The binder covers a pocket on gamma-glutamylcyclotransferase from Decapoda, lined with tyrosines and backbone polar groups, together with its partly hydrophobic rim and a charged loop nearby. It is a helical minibinder of 68 residues whose C-terminal tail reaches into that pocket. Every structure and binding outcome here is computed, and nothing has been measured.

Target sequence: MASCNCFLYFAYGSNLLTERIHINNPSAKMVDIGKLKDYRLDFNYFSQRWQGAAATIVEDPGNHLYGVLWEIANEDMKHLDKQEGVDHGVYKAIEVDVEASDGKMVKARSYQLIRPLEKDRRPSFVYLDVILRGAKENGLPKDYIDFLEGIEHNGYKGKVEVNLNINKQNAD

Starting binder: QLSEEEQEDYLQDMLKIARKNNLDYDQLVVFVKEEYGIELKAEDFGMTEEELREIFDFNAKTRFLDPQ

Predicted complex (target, then binder):
């Protein structure tokens, strides 16, 4: 039997954090960090769950972003698509070429916002904190972590309706 | 008549209300009239009522989405 009937998923938002991705995608297995060239990280689409703009990627020749390559069972692709609102026309599934840590290029499924129409493009503090924790946990480059720490957020530090233990330090 | 920028700002203000109060289009119409005395008119957004309804009902349908 093949070791895994699986696909690669390139995550760049809250799914950088293992605890987070396992809420909706328990089969997700960390494979590597990755670099996506000719895109930039951006934020749009107001997420009621996160109380701020959600992450996306935008074609931007010469720019890049980092993320995590997750291995997910093919049977669970539908759960990832549902999380990203593919059936509702929020994000679309795309295939991207990602440079793994050894320099080899791999193809991965990722997600891109279809209509980035929001004027207030700031993530919530809570959402950005989850992204930062995932980036640190999985060892993204320090320069990229510094970049993430510099992103302007909207100051929302309250509760979010996501099953994560993210409010401990901010409860006070 | 509102400019395109003013129409967009108005739309974003109404979306903020709808999100905060978990309202679809019909509920939003009632809510803003009762709370603020506002008659929600699609022409003030530069669109048809059907277009406006589609925006707010899409927003309501996707409110539980927890994207990456």

The binder's first helix meets the target at F46, Q48, E118 and K119, and its third helix lies against target Y45, H88 and V90. The tail runs past target R49 and W50 to place binder Q68 beside target Y9 and the stretch from A11 to N15. Each round makes swaps in the baseline, the best design so far.

## Round 1: F58Y and L65D

Binder F58 rests on target V90, and binder L65 lies against target Y45, E84, G85 and V90. With both swapped, the design is less likely to bind, by the model, and is dropped. It has no reliable pose. Putting a carboxylate on the leucine's largely nonpolar patch is a plausible cost, though the added hydroxyl at 58 may contribute.

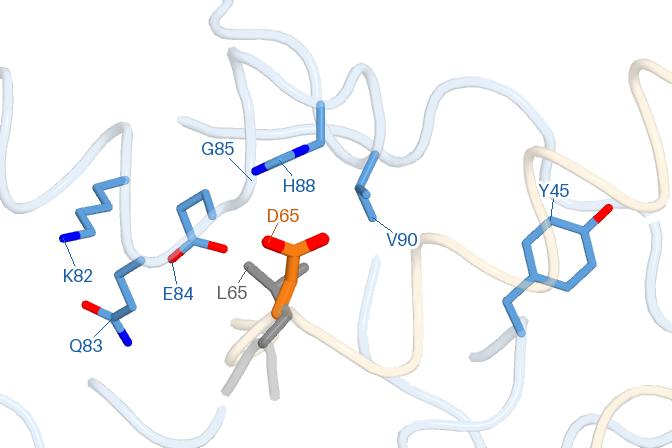
L65D near target Y45, E84, G85 and V90, with the old side chain gray, the new one orange and target residues blue. In every panel, a dashed line is a polar contact in that particular model; the text counts only contacts that most of the models share.

## Round 2: D66I and Q68I

Binder D66 forms a salt bridge with target R20, while binder Q68 hydrogen bonds to target Y9 and the backbone of Y12 and G13. The predicted chance of binding is about the same, so the baseline stays. I66 now touches target R49, W50 and V162, and I68 sits among target Y12, Y91 and Y111. New nonpolar contact may roughly offset the lost polar bonds.

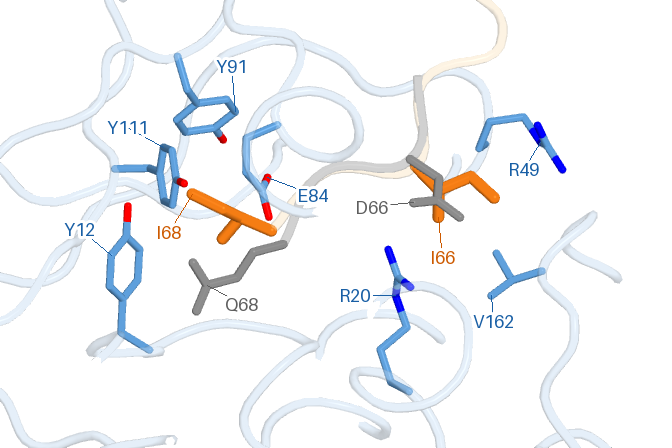
Q68I and D66I with target Y12, R20, R49, Y91 and V162.

## Round 3: E5I and Q68R

Binder E5 has no lasting contact with the target, whereas Q68 occupies the pocket. The model finds this pair much less likely to bind, and neither swap is kept. The binder's placement becomes uncertain. I suspect arginine is too long for the glutamine's site, but an isoleucine on the first helix could carry its own cost.

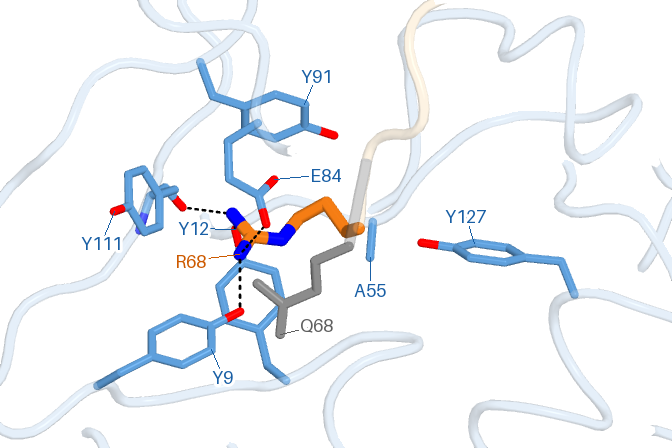
Q68R among target Y9, Y12, E84, Y91 and Y127.

## Round 4: L65S and P67M

Binder L65 covers the patch around target V90, and binder P67 nestles among target S47, W50, A54 and Y91. Binding becomes less likely in the model, leaving the baseline in place. Without a trustworthy pose, I can only infer that serine covers too little surface, or that the tail loosens without its proline ring.

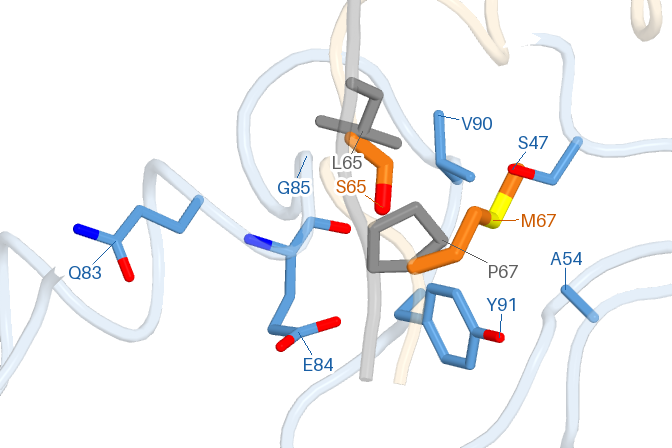
P67M and L65S beside target S47, A54, V90 and Y91.

## Round 5: D66P and Q68N

Besides its salt bridge, binder D66 makes backbone hydrogen bonds to target R20 and Q83, and the amide of binder Q68 reaches target Y9. This variant is predicted to be less likely to bind and is set aside. Its contacts cannot be read with confidence. Proline removes a backbone NH and restricts the tail's shape, while asparagine shortens the amide's reach, and either could matter here.

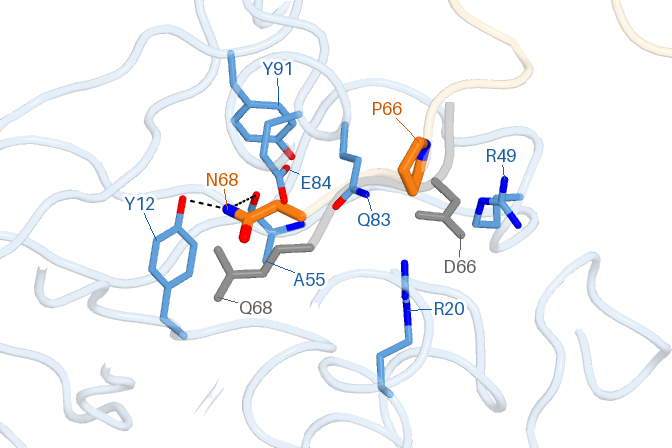
Q68N and D66P with target Y12, R20, Q83 and E84.

## Round 6: N22Y and R63Y

Both binder residues sit in loops near target Q48, which N22 grazes and R63 leans on. The tyrosines make the design far less likely to bind, by the model, and are discarded. No dependable pose emerges, so the contacts offer no explanation, although two bulky rings might crowd this edge.

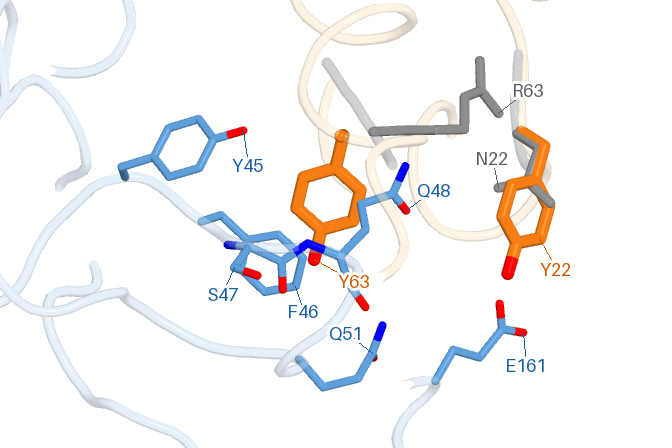
R63Y and N22Y, laid onto the earlier design's pose, near target F46, S47 and Q48.

## Round 7: R19E and F58P

Binder R19 lies across target F46 and Q48 and pairs with E118, while binder F58 meets target V90. Modelled binding is much less likely, and the baseline holds. The pose is unresolved, but both swaps are chemically suspect: glutamate would face a like charge, and proline could disrupt the third helix.

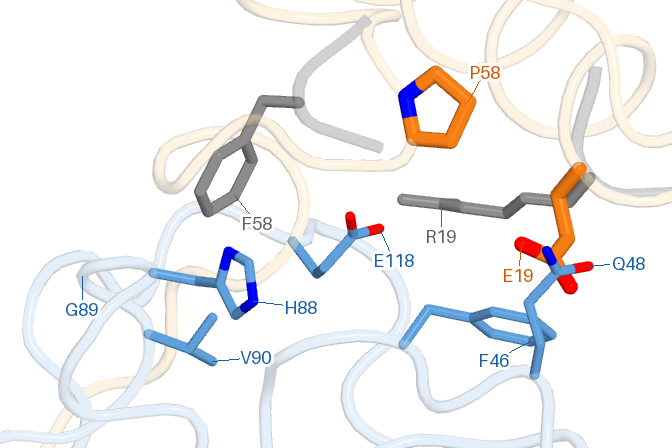
R19E and F58P, superposed on the earlier design's pose, with target F46, Q48, V90 and E118.

## Round 8: Q12Y and F64V

Binder Q12 rests against target K119, and binder F64 holds target R49 through a backbone hydrogen bond. The model rates the result less likely to bind, so it goes no further. There is no firm pose to interpret. Tyrosine may fit the charged loop poorly, or branched valine may alter the path of the tail.

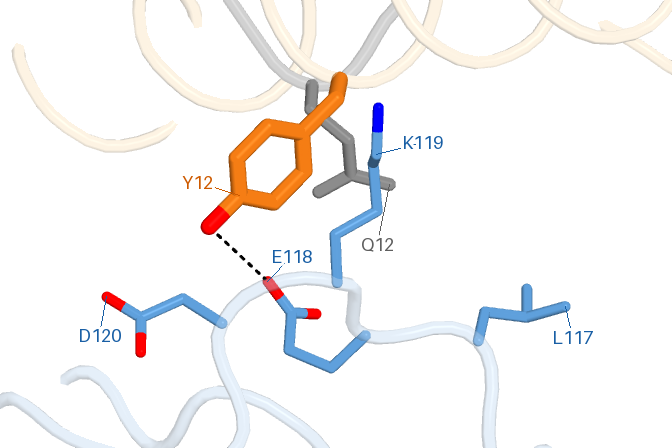
Q12Y beside target L117, E118, K119 and D120.

## Round 9: D66I and Q68N

These swaps remove binder D66's salt bridge to target R20 and shorten the amide that binder Q68 offers the pocket. Together they make binding more likely, by the model, and become the baseline. I66 retains backbone bonds to target R20 and Q83 and touches R49, W50 and V162. N68 hydrogen bonds to target Y9 and the backbone of G13, S14 and N15.

Round 2 differs from this design only at 68, so asparagine outdoes isoleucine there, probably by satisfying the pocket's polar groups. Round 5 differs only at 66, where isoleucine outdoes proline. Neither comparison tells us what each swap would do alone in the starting design.

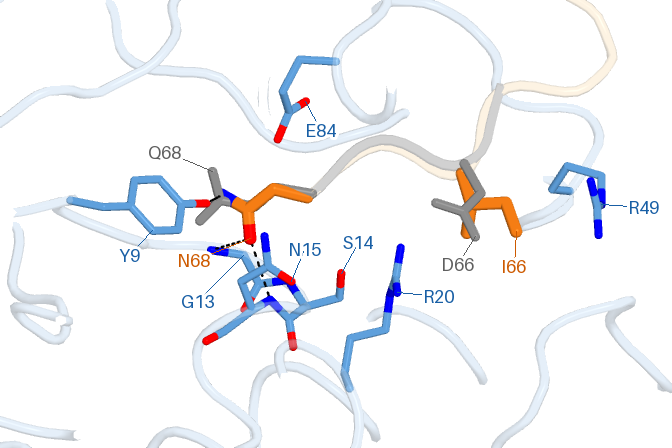
Q68N and D66I with target Y9, G13, S14, N15, R20 and R49.

## Round 10: R63K and N68I

Binder R63 touches target Q48, and binder N68 holds the polar network just described. The variant comes out far less likely to bind in the prediction and is rejected. It cannot be placed reliably. Losing the amide probably hurts, as the comparison of rounds 2 and 9 suggests, and the lysine may add to the drop.

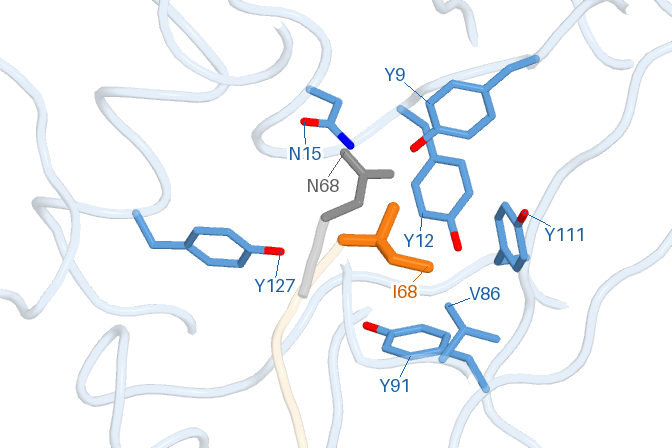
N68I among target Y9, Y12, N15, Y91 and Y111.

## Round 11: E54D and N59Q

On the baseline's third helix, E54 forms a salt bridge with target R115 and N59 hydrogen bonds to target Q48. By the model, the new design is more likely to bind, and both swaps carry forward. D54 preserves the bridge, while Q59 only brushes target Q48. These contacts do not explain the gain.

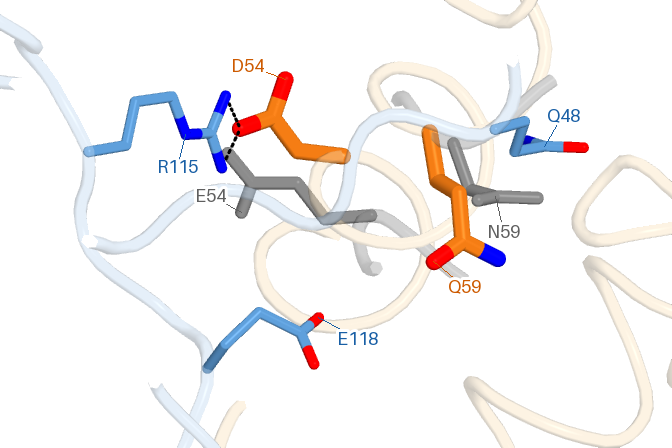
E54D and N59Q with target Q48, R115 and E118.

## Round 12: A60Y and F64H

Binder A60, on the third helix, has no regular target partner, and F64 bonds to target R49 through its backbone. The computed likelihood of binding rises, making this the baseline. Y60 finds no steady partner either, and H64 keeps the same backbone bond. The benefit could lie in the binder's own conformation, but the contacts leave it unexplained.

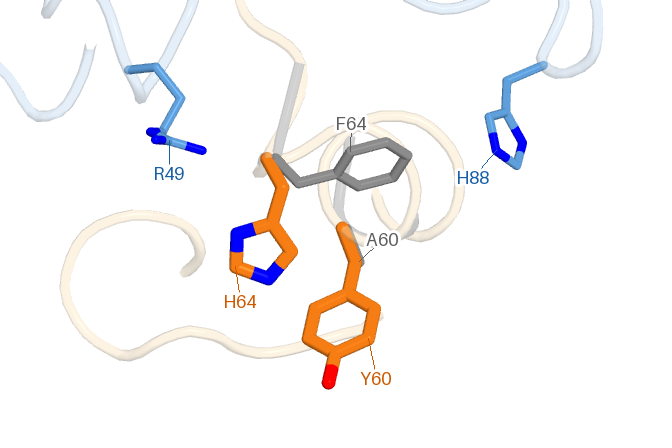
F64H and A60Y near target R49 and H88.

## Round 13: F58R and L65Q

Binder F58 now lies against target Y45, G89, V90 and R115, sharing part of that surface with binder L65. Replacing both leaves a design much less likely to bind, according to the model, and the baseline stands. No clear pose results. As in round 1, more polar residues seem ill suited to this patch, and arginine might also repel target R115.

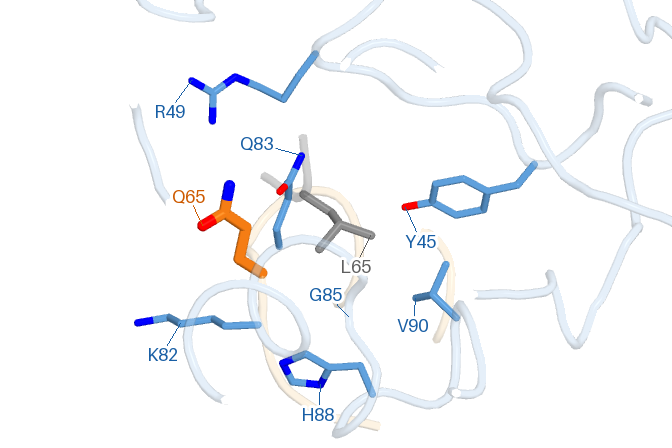
L65Q, laid onto the earlier design's pose, near target Y45, Q83, G85 and V90.

## Round 14: E8Y, D26E, E35K and E50A

Binder E8 only skims target L117 and K119. Binder D26 and E35 on the second helix, and E50 on the third, make no persistent target contact. The model judges this combination more likely to bind, and all four swaps are kept. Y8 rests on target K119 and hydrogen bonds to the backbone of L117, E118 and K119. That makes it the likeliest contributor, though the other swaps are not separated from it and the binder also loses negative charge.

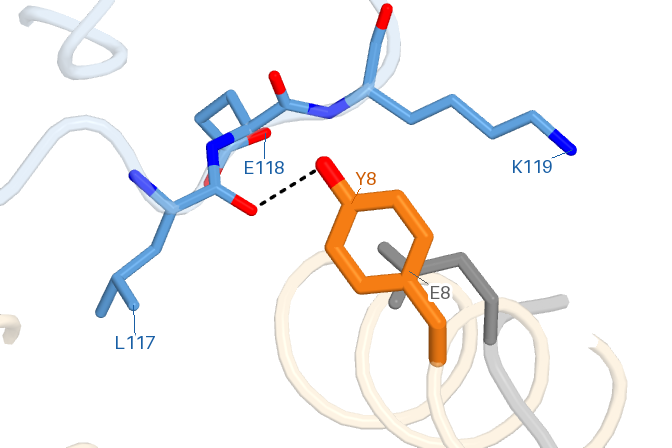
E8Y beside target L117, E118 and K119.

## Round 15: Y8E, E26D, K33R and I55V

Binder Y8 grips the backbone of the charged loop and I55 touches target L117, while binder E26 and K33 lack steady target partners. Predicted binding becomes less likely, and the swaps are dropped. E8 and V55 hardly reach the target, and binder Q12 loses its contact with target E118 and its bond to the K119 backbone. A looser hold on that loop is the probable cost.

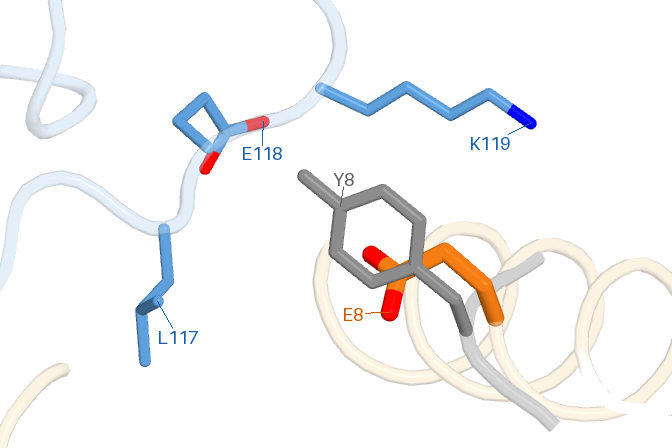
Y8E with target L117, E118 and K119.

## Round 16: E5W and N68W

Binder E5 grazes target K119, and binder N68 bonds to target Y9 and the pocket's backbone. With two tryptophans, the design is far less likely to bind, by the model, and is not retained. W5 makes no lasting contact. W68 presses against target Y9, E84 and Y111 but lacks the asparagine's side-chain hydrogen bonds, suggesting that bulk is a poor substitute. The first helix also shifts its contacts, with binder D9 losing its salt bridge to target K119, so either end may contribute.

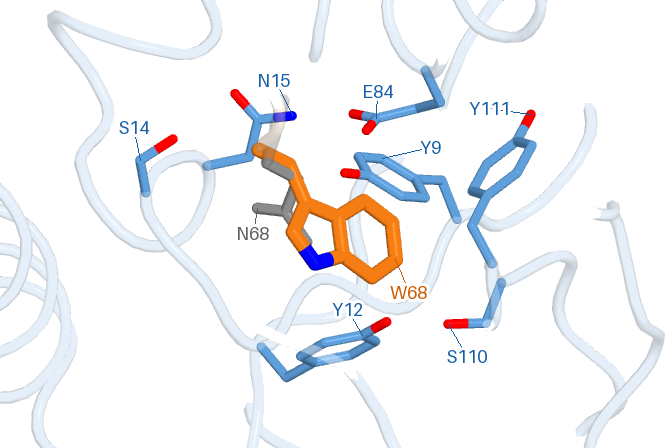
N68W among target Y9, S14, N15, E84 and Y111.

## Round 17: Y8E, F58H, T62V and N68I

Binder Y8 holds the charged loop, F58 the rim and N68 the pocket, while T62 hydrogen bonds to target Y45 and touches H88 and V90. The model makes binding much less likely, and the baseline is unchanged. All four replacements still touch the target, and H58 bonds to the backbone of target I114. However, E8 and V62 lose their predecessors' hydrogen bonds, and I68 keeps only a backbone bond to target Y127. The combined polar losses probably matter, with no single swap identifiable as the cause.

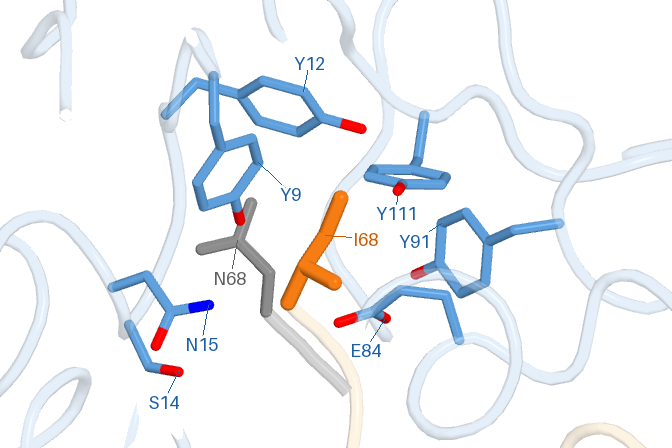
N68I with target Y9, Y12, S14, E84 and Y91.

## Round 18: Y8E, D24N, K33R and R53K

Of these binder residues, only Y8 steadily engages the target, along L117 to K119. The variant is less likely to bind in the model and is set aside. E8 scarcely meets the loop, and binder Q12 loses the same contacts as in round 15. The repetition supports a role for tyrosine at 8, although both rounds also include K33R.

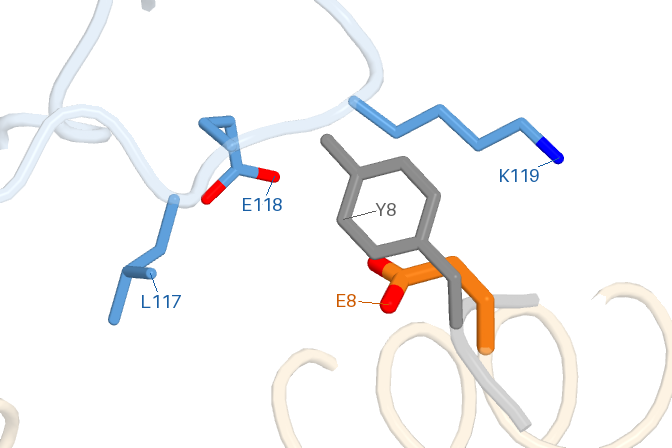
Y8E next to target L117, E118 and K119.

## What this target wants

The best design comes from round 14 and is far more likely to bind than the start, by the model, with a confidently predicted interface. It carries E8Y, D26E, E35K, E50A, E54D, N59Q, A60Y, F64H, D66I and Q68N.

Final binder: QLSEEEQYDYLQDMLKIARKNNLDYEQLVVFVKEKYGIELKAEDFGMTEAELRDIFDFQYKTRHLIPN

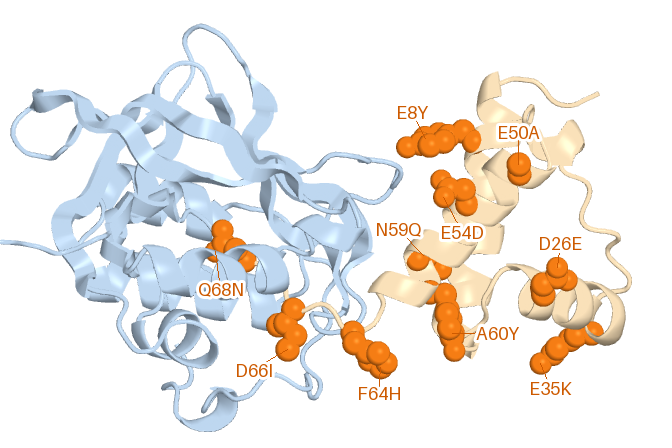
The final complex, with the target pale blue, the binder pale orange and side chains that differ from the start as orange spheres.

In the pocket, the predictions favor a small amide at binder position 68, able to bond with target Y9 and the G13 to N15 backbone. The tail leading to it is nonpolar: L65 on target Y45 and V90, I66 against target W50 and V162, and P67 beside target W50 and Y91. At the rim, the favored design keeps aromatic F58 and the hydroxyl of T62 against target Y45.

Along the charged loop, the predictions favor binder Y8 and Q12 as partners for the target's backbone, and nonpolar I55 against target L117. Charges are complementary, with binder D9, R19 and D54 facing target K119, E118 and R115, respectively.

The predictions argue against arginine, tryptophan or isoleucine at binder position 68, polar residues at 65, proline at 58 or 66, charge reversal at 19 and a return to glutamate at 8. Most of these swaps come with others, so the firmest preferences are the isolated ones: asparagine over isoleucine at 68, and isoleucine over proline at 66.